Side-chain edits in a minibinder for a copper ion binding protein

The target is a copper ion binding protein from Haloactinopolyspora alba, possibly just one domain of it.

Target sequence: MTQIPPGRMLALYDDPASCERAAAADHHRVSQERRDMTTTDYSVKGMTCSHCADAVTGEISRIDGVSAVDVDVDSGRVSVTSTAPLDNAAVAAAVDEAGYELQS

Starting binder, 76 residues: SITMRIFNFAKEQVRKKSELEAKKALKKFWLKNVGVKGFESESDFNAVMDRLVKLMLRSPRKMMKFLRRVMYKILN

Backbone model:
Amino acid sequence: MTQIPPGRMLALYDDPASCERAAAADHHRVSQERRDMTTTDYSVKGMTCSHCADAVTGEISRIDGVSAVDVDVDSGRVSVTSTAPLDNAAVAAAVDEAGYELQS
Amino acid sequence: SITMRIFNFAKEQVRKKSELEAKKALKKFWLKNVGVKGFESESDFNAVMDRLVKLMLRSPRKMMKFLRRVMYKILN
């Protein structure tokens, strides 16, 4: 028992999931090959505990475009994965808000 | 609340004591009122107490923010 919506036939649309290919006609732009994520390493002094790492992670994660933060407390390395390179000033402000200091 | 009691205790200690003595007093207060739950080791506990005192000296607002994060983790 099949109900057919009036006025719509699935065969009418010509592969809408692949329409993105038509955008290349008559354009001078280079390919959009830069959709990869970027991971940047930072050094933060004074993180000596798991709660300290959580605070840094929480503040950096609030920056627009950040998808992952990995903190190695023992080394002070903070690895930030984002959709685009982050402004160092924004990362420094987040680390300062957590109570630490970003090393250059 | 216990969070507010810790905050007010730390504030009084840093006002009247050196940083080192304030840390010692805060450790005793925390152990008596909260215990050691939520810390991975003694060195982890000491690092958190040191951070709380240092933050209270520089920015009570940031100290409270850090303290709330710690207490949330301990209580949940």

All structures and outcomes here come from computation; none has been measured at the bench.

The binder rests on the target through its third and fourth helices and a nearby loop. Its Phe39, Val48, Phe66 and Val70 gather around target His51, and its Gly38 backbone hydrogen-bonds to that histidine. From helix 3, binder Asp44 lies against target Cys49, while Arg51 reaches target Gly99 and Tyr100. Along helix 4, binder Arg61, Lys62, Lys65, Arg69 and Lys73 form salt bridges with an acidic patch made of target Asp54, Glu59, Asp96 and Glu97. Every edit is to the binder, and each variant is made from and compared with the best design so far, the current lead.

1. Leu52→Phe and Arg58→Lys change helix 3 residues that have no lasting contact with the target. Predicted binding is stronger, and this variant becomes the current lead. Neither new side chain engages the target, though binder Lys65 now also packs against target Glu97. The contacts do little to explain the gain, and neither edit can be credited alone.

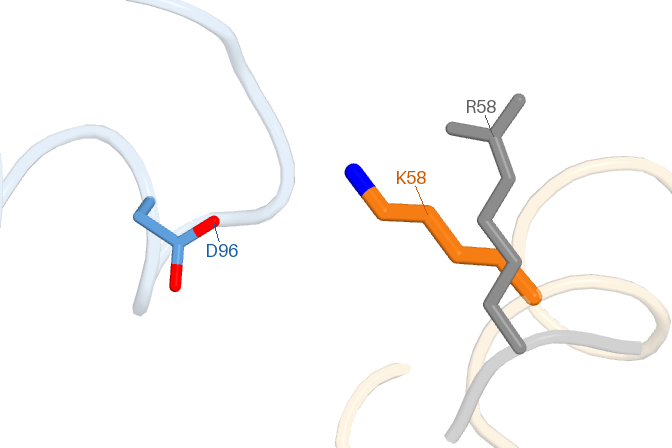
Arg58→Lys near target Asp96, with the old side chain gray, the new one orange and target residues blue. Each close-up shows one of several predicted models, with close polar atoms joined by dashes; the text follows the consensus of the predictions, so the two can differ.

2. Ala47→Tyr enlarges a helix 3 residue that grazes target Thr48 and Cys49, while Arg69→Phe replaces one that packs on target Ala55 and pairs with Glu59. The combination is predicted to be severely damaging. No reliable binding pose emerges. Losing the salt bridge may contribute, as may crowding by the tyrosine.

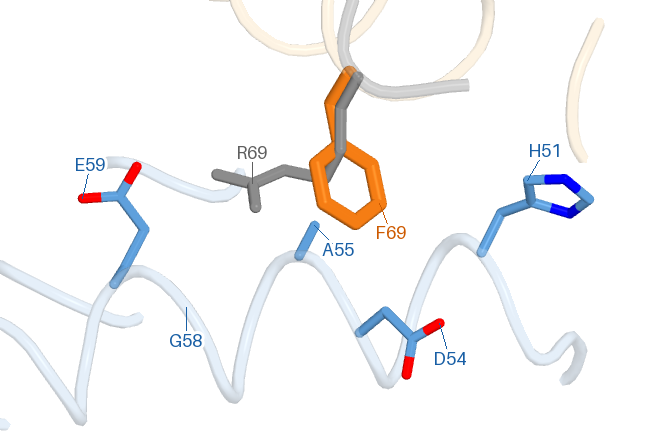
Arg69→Phe with target His51, Asp54, Ala55 and Glu59.

3. Arg61→Lys and Phe66→Ile both fall in helix 4, where the arginine pairs with target Glu97 and the phenylalanine covers target His51, Cys52 and Ala55. The modelled interface deteriorates sharply, leaving the binder's placement uncertain. Isoleucine may fill that space poorly, or the shorter lysine may struggle to reach its partner.

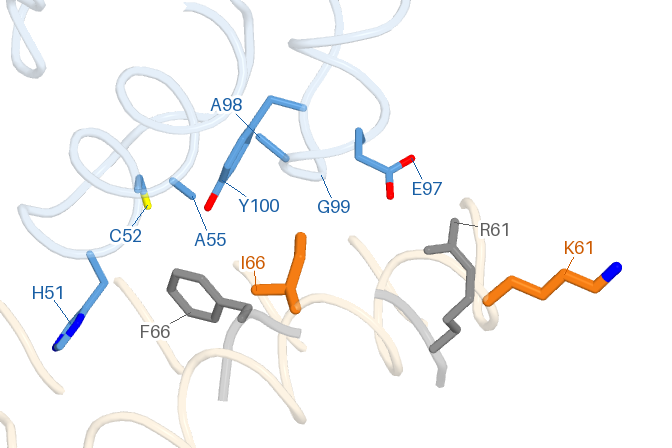
Phe66→Ile and Arg61→Lys with target His51, Cys52, Ala55 and Glu97.

4. Arg69→Tyr, alone, replaces the side chain that lies on target Ala55 and bridges to Glu59. Predicted binding is weaker. The tyrosine packs against and hydrogen-bonds to target Asp54, which loses its salt bridge to binder Lys73. Binder Arg51 picks up contact with target Cys52, but the new interactions apparently cannot make up for the lost charge pairing.

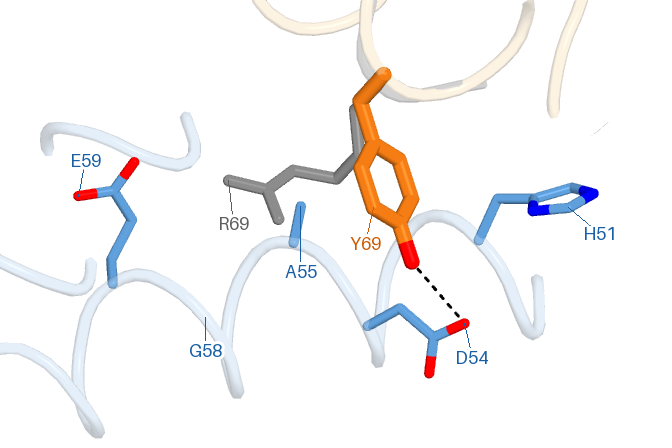
Arg69→Tyr beside target Asp54, Ala55 and Glu59.

5. Asp44→Leu changes a helix 3 residue that, in the current lead, hydrogen-bonds to both the backbone and side chain of target Ser50. This single edit is predicted to be highly damaging, and the model finds no dependable pose. Leucine is similar in size but its side chain cannot hydrogen-bond, which suggests that this spot needs a polar group.

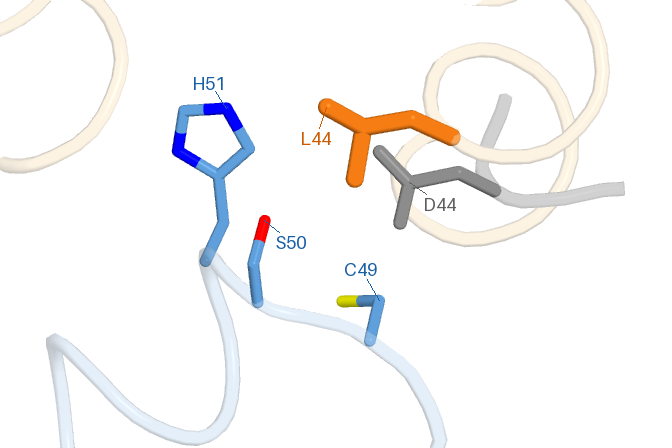
Asp44→Leu next to target Cys49, Ser50 and His51.

6. Phe39→Met replaces the loop ring resting on target His51, and Lys65→Ser shortens the helix 4 residue that bridges target Glu59 and Glu97. The modelled interface deteriorates. Methionine only brushes the histidine, and serine scarcely reaches Glu59. Lost packing and lost charge are both plausible causes.

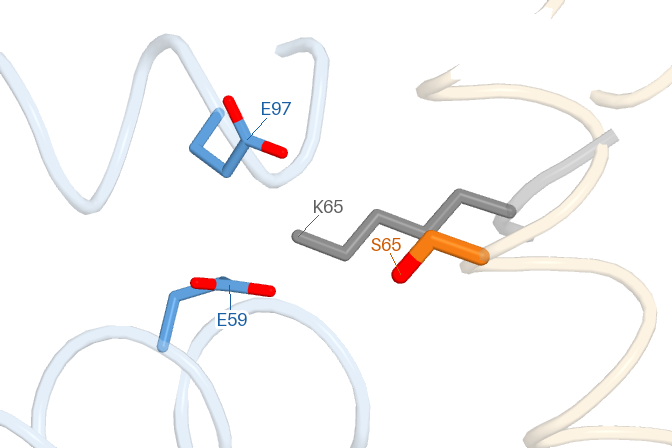
Lys65→Ser with target Glu59 and Glu97.

7. Glu40→Lys reverses the charge of a loop residue lying against target Ser50. Arg51→His replaces a side chain that hydrogen-bonds to the target Gly99 backbone and to Tyr100, on which it also packs. The pair is predicted to be advantageous, and both edits enter the current lead. Lys40 makes only glancing contact with Ser50. The binder's new His51 hydrogen-bonds to the target Ala98 backbone and Tyr100, and packs on Gly99 and Tyr100. A compact polar ring may suit this loop, though its share of the gain is unknown.

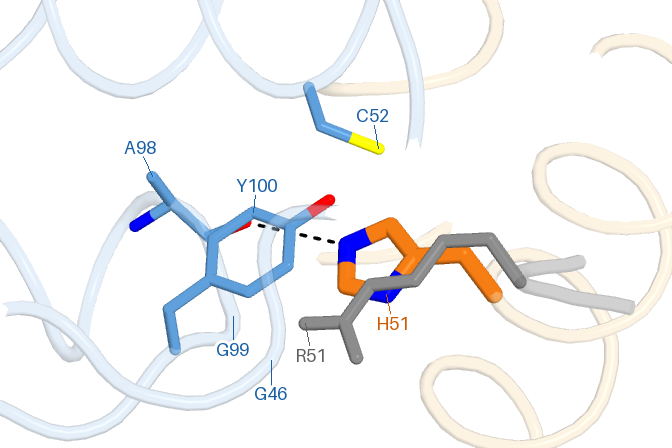
Arg51→His with target Ala98, Gly99 and Tyr100.

8. His51→Thr shortens the binder residue touching target Ala98, Gly99 and Tyr100, and Lys65→Glu flips the charge that pairs with target Glu59 and Glu97. Predicted binding is far weaker, with no trustworthy pose. A glutamate would probably be repelled by those acidic neighbours, and threonine may be too short to reach the loop.

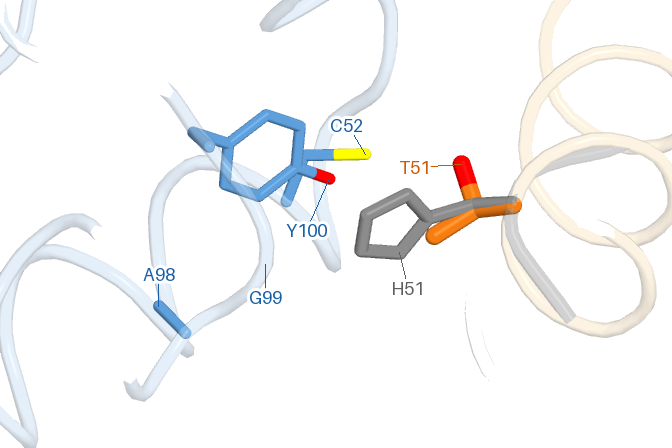
His51→Thr, overlaid on the current lead's pose, with target Ala98, Gly99 and Tyr100.

9. Arg69→Glu and Lys73→Arg alter the helix 4 partners of target Glu59 and Asp54, respectively. Together they are predicted to be damaging. Arg73 keeps the salt bridge and packs on target His51 and Asp54, whereas Glu69 puts a negative charge close to Glu59. That repulsion is the likelier cause.

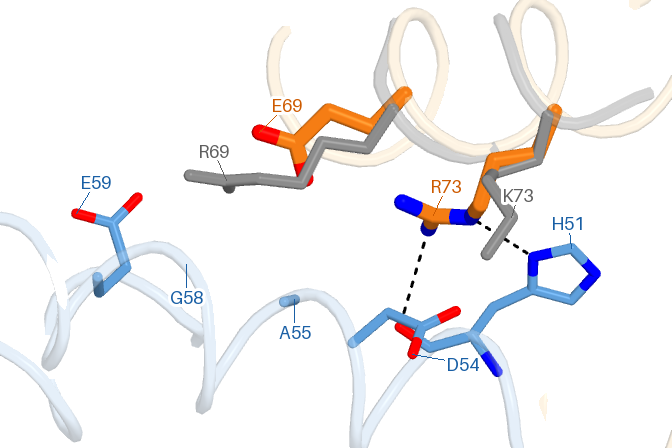
Lys73→Arg and Arg69→Glu with target His51, Asp54 and Glu59.

10. Phe45→Leu trims a helix 3 residue with no persistent target contact. The modelled interface improves, so the leucine is carried forward. It makes no persistent contact either, leaving the gain unexplained; an effect on the binder's own packing is one possibility.

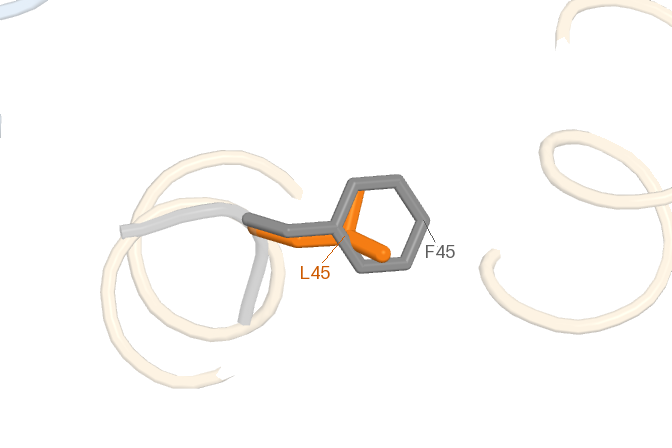
Phe45→Leu, with no target residue near enough to be drawn.

11. Val36→Thr changes a loop residue that has no regular contact with the target, and His51→Gln replaces the binder's link to target Ala98, Gly99 and Tyr100. The edits are predicted to be tolerated, with essentially no change, and the current lead stays. Thr36 remains out of contact. Gln51 hydrogen-bonds to the Gly99 backbone and packs on Tyr100, while binder Arg69 adds packing on target Glu59. Glutamine seems able to do a similar job to histidine.

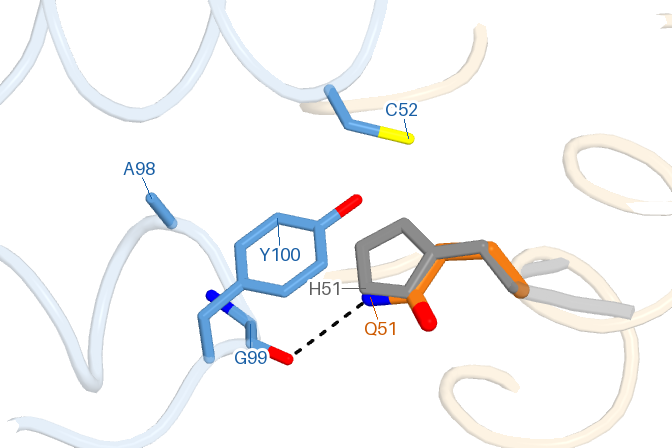
His51→Gln with target Cys52, Ala98, Gly99 and Tyr100.

12. Arg69→Leu and Lys73→Tyr take away the charges facing target Glu59 and Asp54. Predicted binding comes out weaker. Leucine packs on target Asp54 and Ala55, and tyrosine on target His51, but the salt bridges are gone. As in variant 4, packing appears to be a poor substitute for charge here.

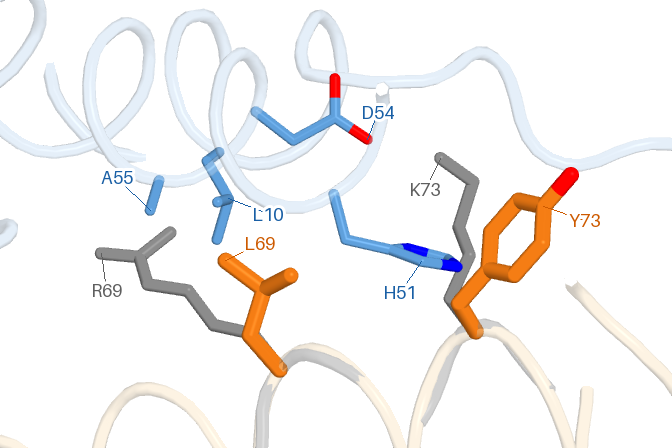
Arg69→Leu and Lys73→Tyr, with the earlier binder overlaid on the new pose, near target His51, Asp54 and Ala55.

13. Leu55→Glu puts an acid in a helix 3 position that skims target Ala98 and Gly99, and Phe66→Leu shrinks the residue covering target His51, Cys52 and Ala55. The modelled interface deteriorates badly. Glu55 packs on Gly99 and binder Asp44 gains contact with target Cys49, but Leu66 hardly reaches Ala55. The missing ring probably matters, although extra negative charge near an acidic surface could also hurt.

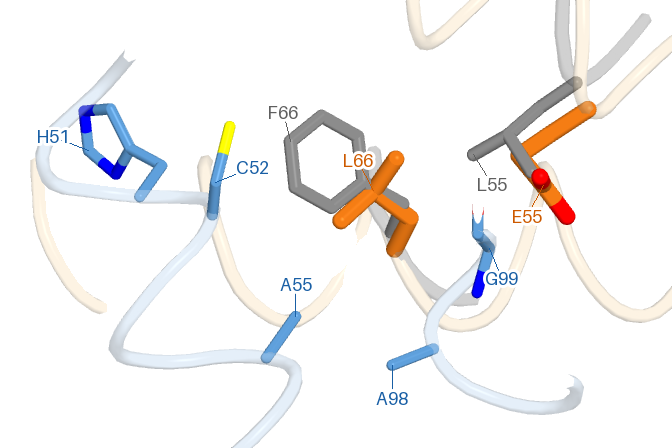
Phe66→Leu and Leu55→Glu with target His51, Cys52, Ala55 and Gly99.

14. His51→Trp enlarges the binder residue set against target Ala98, Gly99 and Tyr100, while Leu55→Ile reshapes one that lightly touches Ala98 and Gly99. Predicted binding is much weaker. Tryptophan packs on target Cys52, Gly99 and Tyr100 and hydrogen-bonds to Tyr100, but the bond to the target backbone disappears. Ile55 stays marginal. The lost bond or the added bulk may be responsible, though the contacts hardly account for so large a drop.

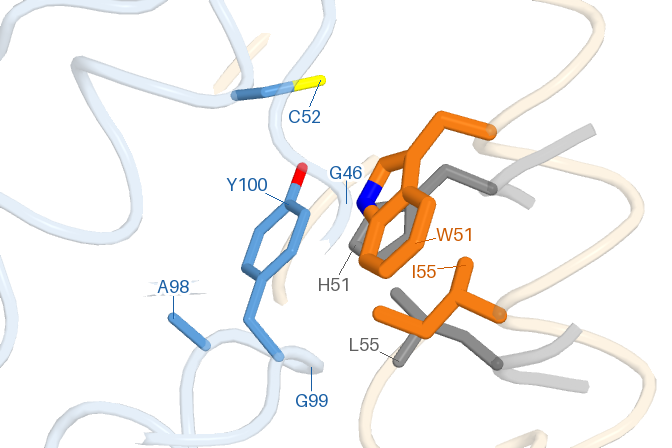
His51→Trp and Leu55→Ile with target Cys52, Ala98, Gly99 and Tyr100.

15. Lys65→Arg changes the partner of target Glu59 and Glu97, which also sits near target Arg62. Phe66→Trp enlarges the ring on target His51, Cys52 and Ala55. This pairing is predicted to be very damaging. Arginine keeps the salt bridges and remains near Arg62. Tryptophan still touches Cys52 but leaves target His51 and Ala55 to pack on and hydrogen-bond to Tyr100. Binder Leu55 gains packing on target Gly99, while binder His51 loses its bond to the Ala98 backbone. The larger ring looks the likelier problem, perhaps by disturbing its neighbours.

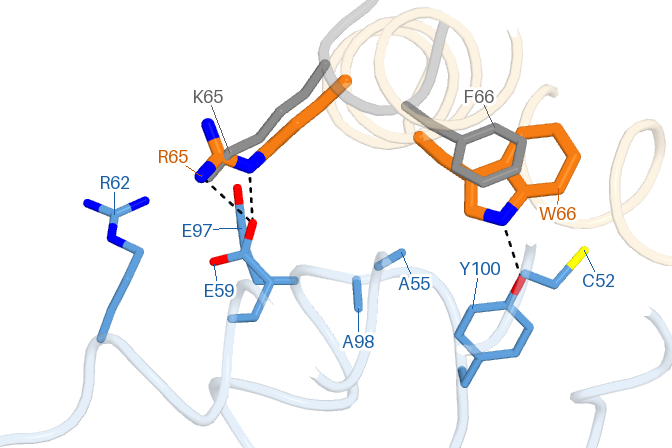
Lys65→Arg and Phe66→Trp with target Cys52, Glu59, Arg62, Glu97 and Tyr100.

16. Lys40→Glu restores the original loop residue, replacing a lysine that now lies against target Ser50. His51→Gln again changes the binder's contact with target Ala98, Gly99 and Tyr100. Predicted binding is stronger, and the variant becomes the current lead. Glu40 has no stable target contact, and Gln51 hydrogen-bonds to the Gly99 backbone and packs on Tyr100. Binder Asp44 gains packing on target Cys49, while binder Ala47, Val48 and Phe66 lose it on target Thr48, Cys49 and His51, respectively. The contacts offer no clear explanation, and since the same glutamine came with no gain in variant 11, it cannot take the credit alone.

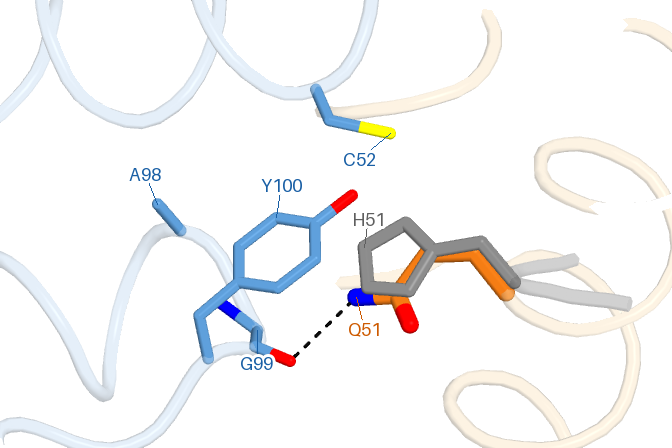
His51→Gln beside target Cys52, Ala98, Gly99 and Tyr100.

Variant 16 is the best design overall, with a confidently modelled interface and predicted binding far stronger than at the start. It carries Phe45→Leu, Arg51→Gln, Leu52→Phe and Arg58→Lys, of which only Gln51 steadily touches the target.

Final binder: SITMRIFNFAKEQVRKKSELEAKKALKKFWLKNVGVKGFESESDLNAVMDQFVKLMLKSPRKMMKFLRRVMYKILN

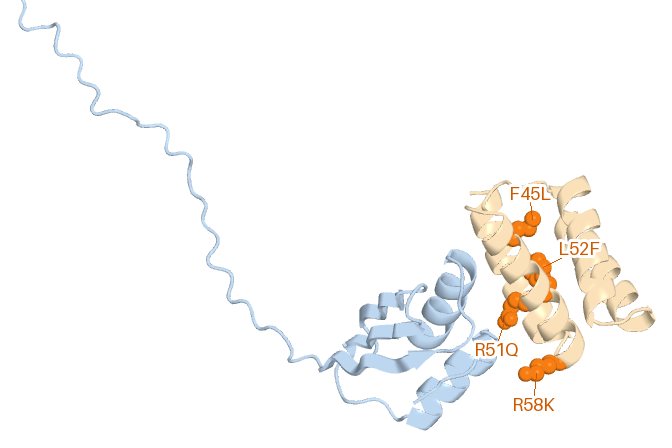
The final complex, with the target pale blue, the binder pale orange and side chains that differ from the start as orange spheres.

For this target, the predictions favor a positively charged helix 4: binder Arg61 against target Glu97, Lys62 against Asp96, Lys65 against Glu59 and Glu97, Arg69 against Glu59, and Lys73 against Asp54. The evidence is clearest at position 69, where every variant lacking the arginine fares worse.

They also favor nonpolar cover over target His51 and Ala55 from binder Phe39, Val48, Phe66 and Val70, alongside the Gly38 backbone hydrogen bond. Variants with isoleucine, leucine or tryptophan at position 66 all fare far worse, though each carries another edit. Binder position 44, beside target Cys49 and Ser50, favors aspartate over leucine. Binder position 51 seems to suit a polar side chain, such as glutamine or histidine, that reaches the target loop's backbone and rests on Tyr100.

The predictions argue against acids facing the acidic patch, trading salt bridges for hydrophobic packing, and resizing Phe66. They also favor exploring positions outside the interface, such as binder position 45, where leucine helps without steadily touching the target.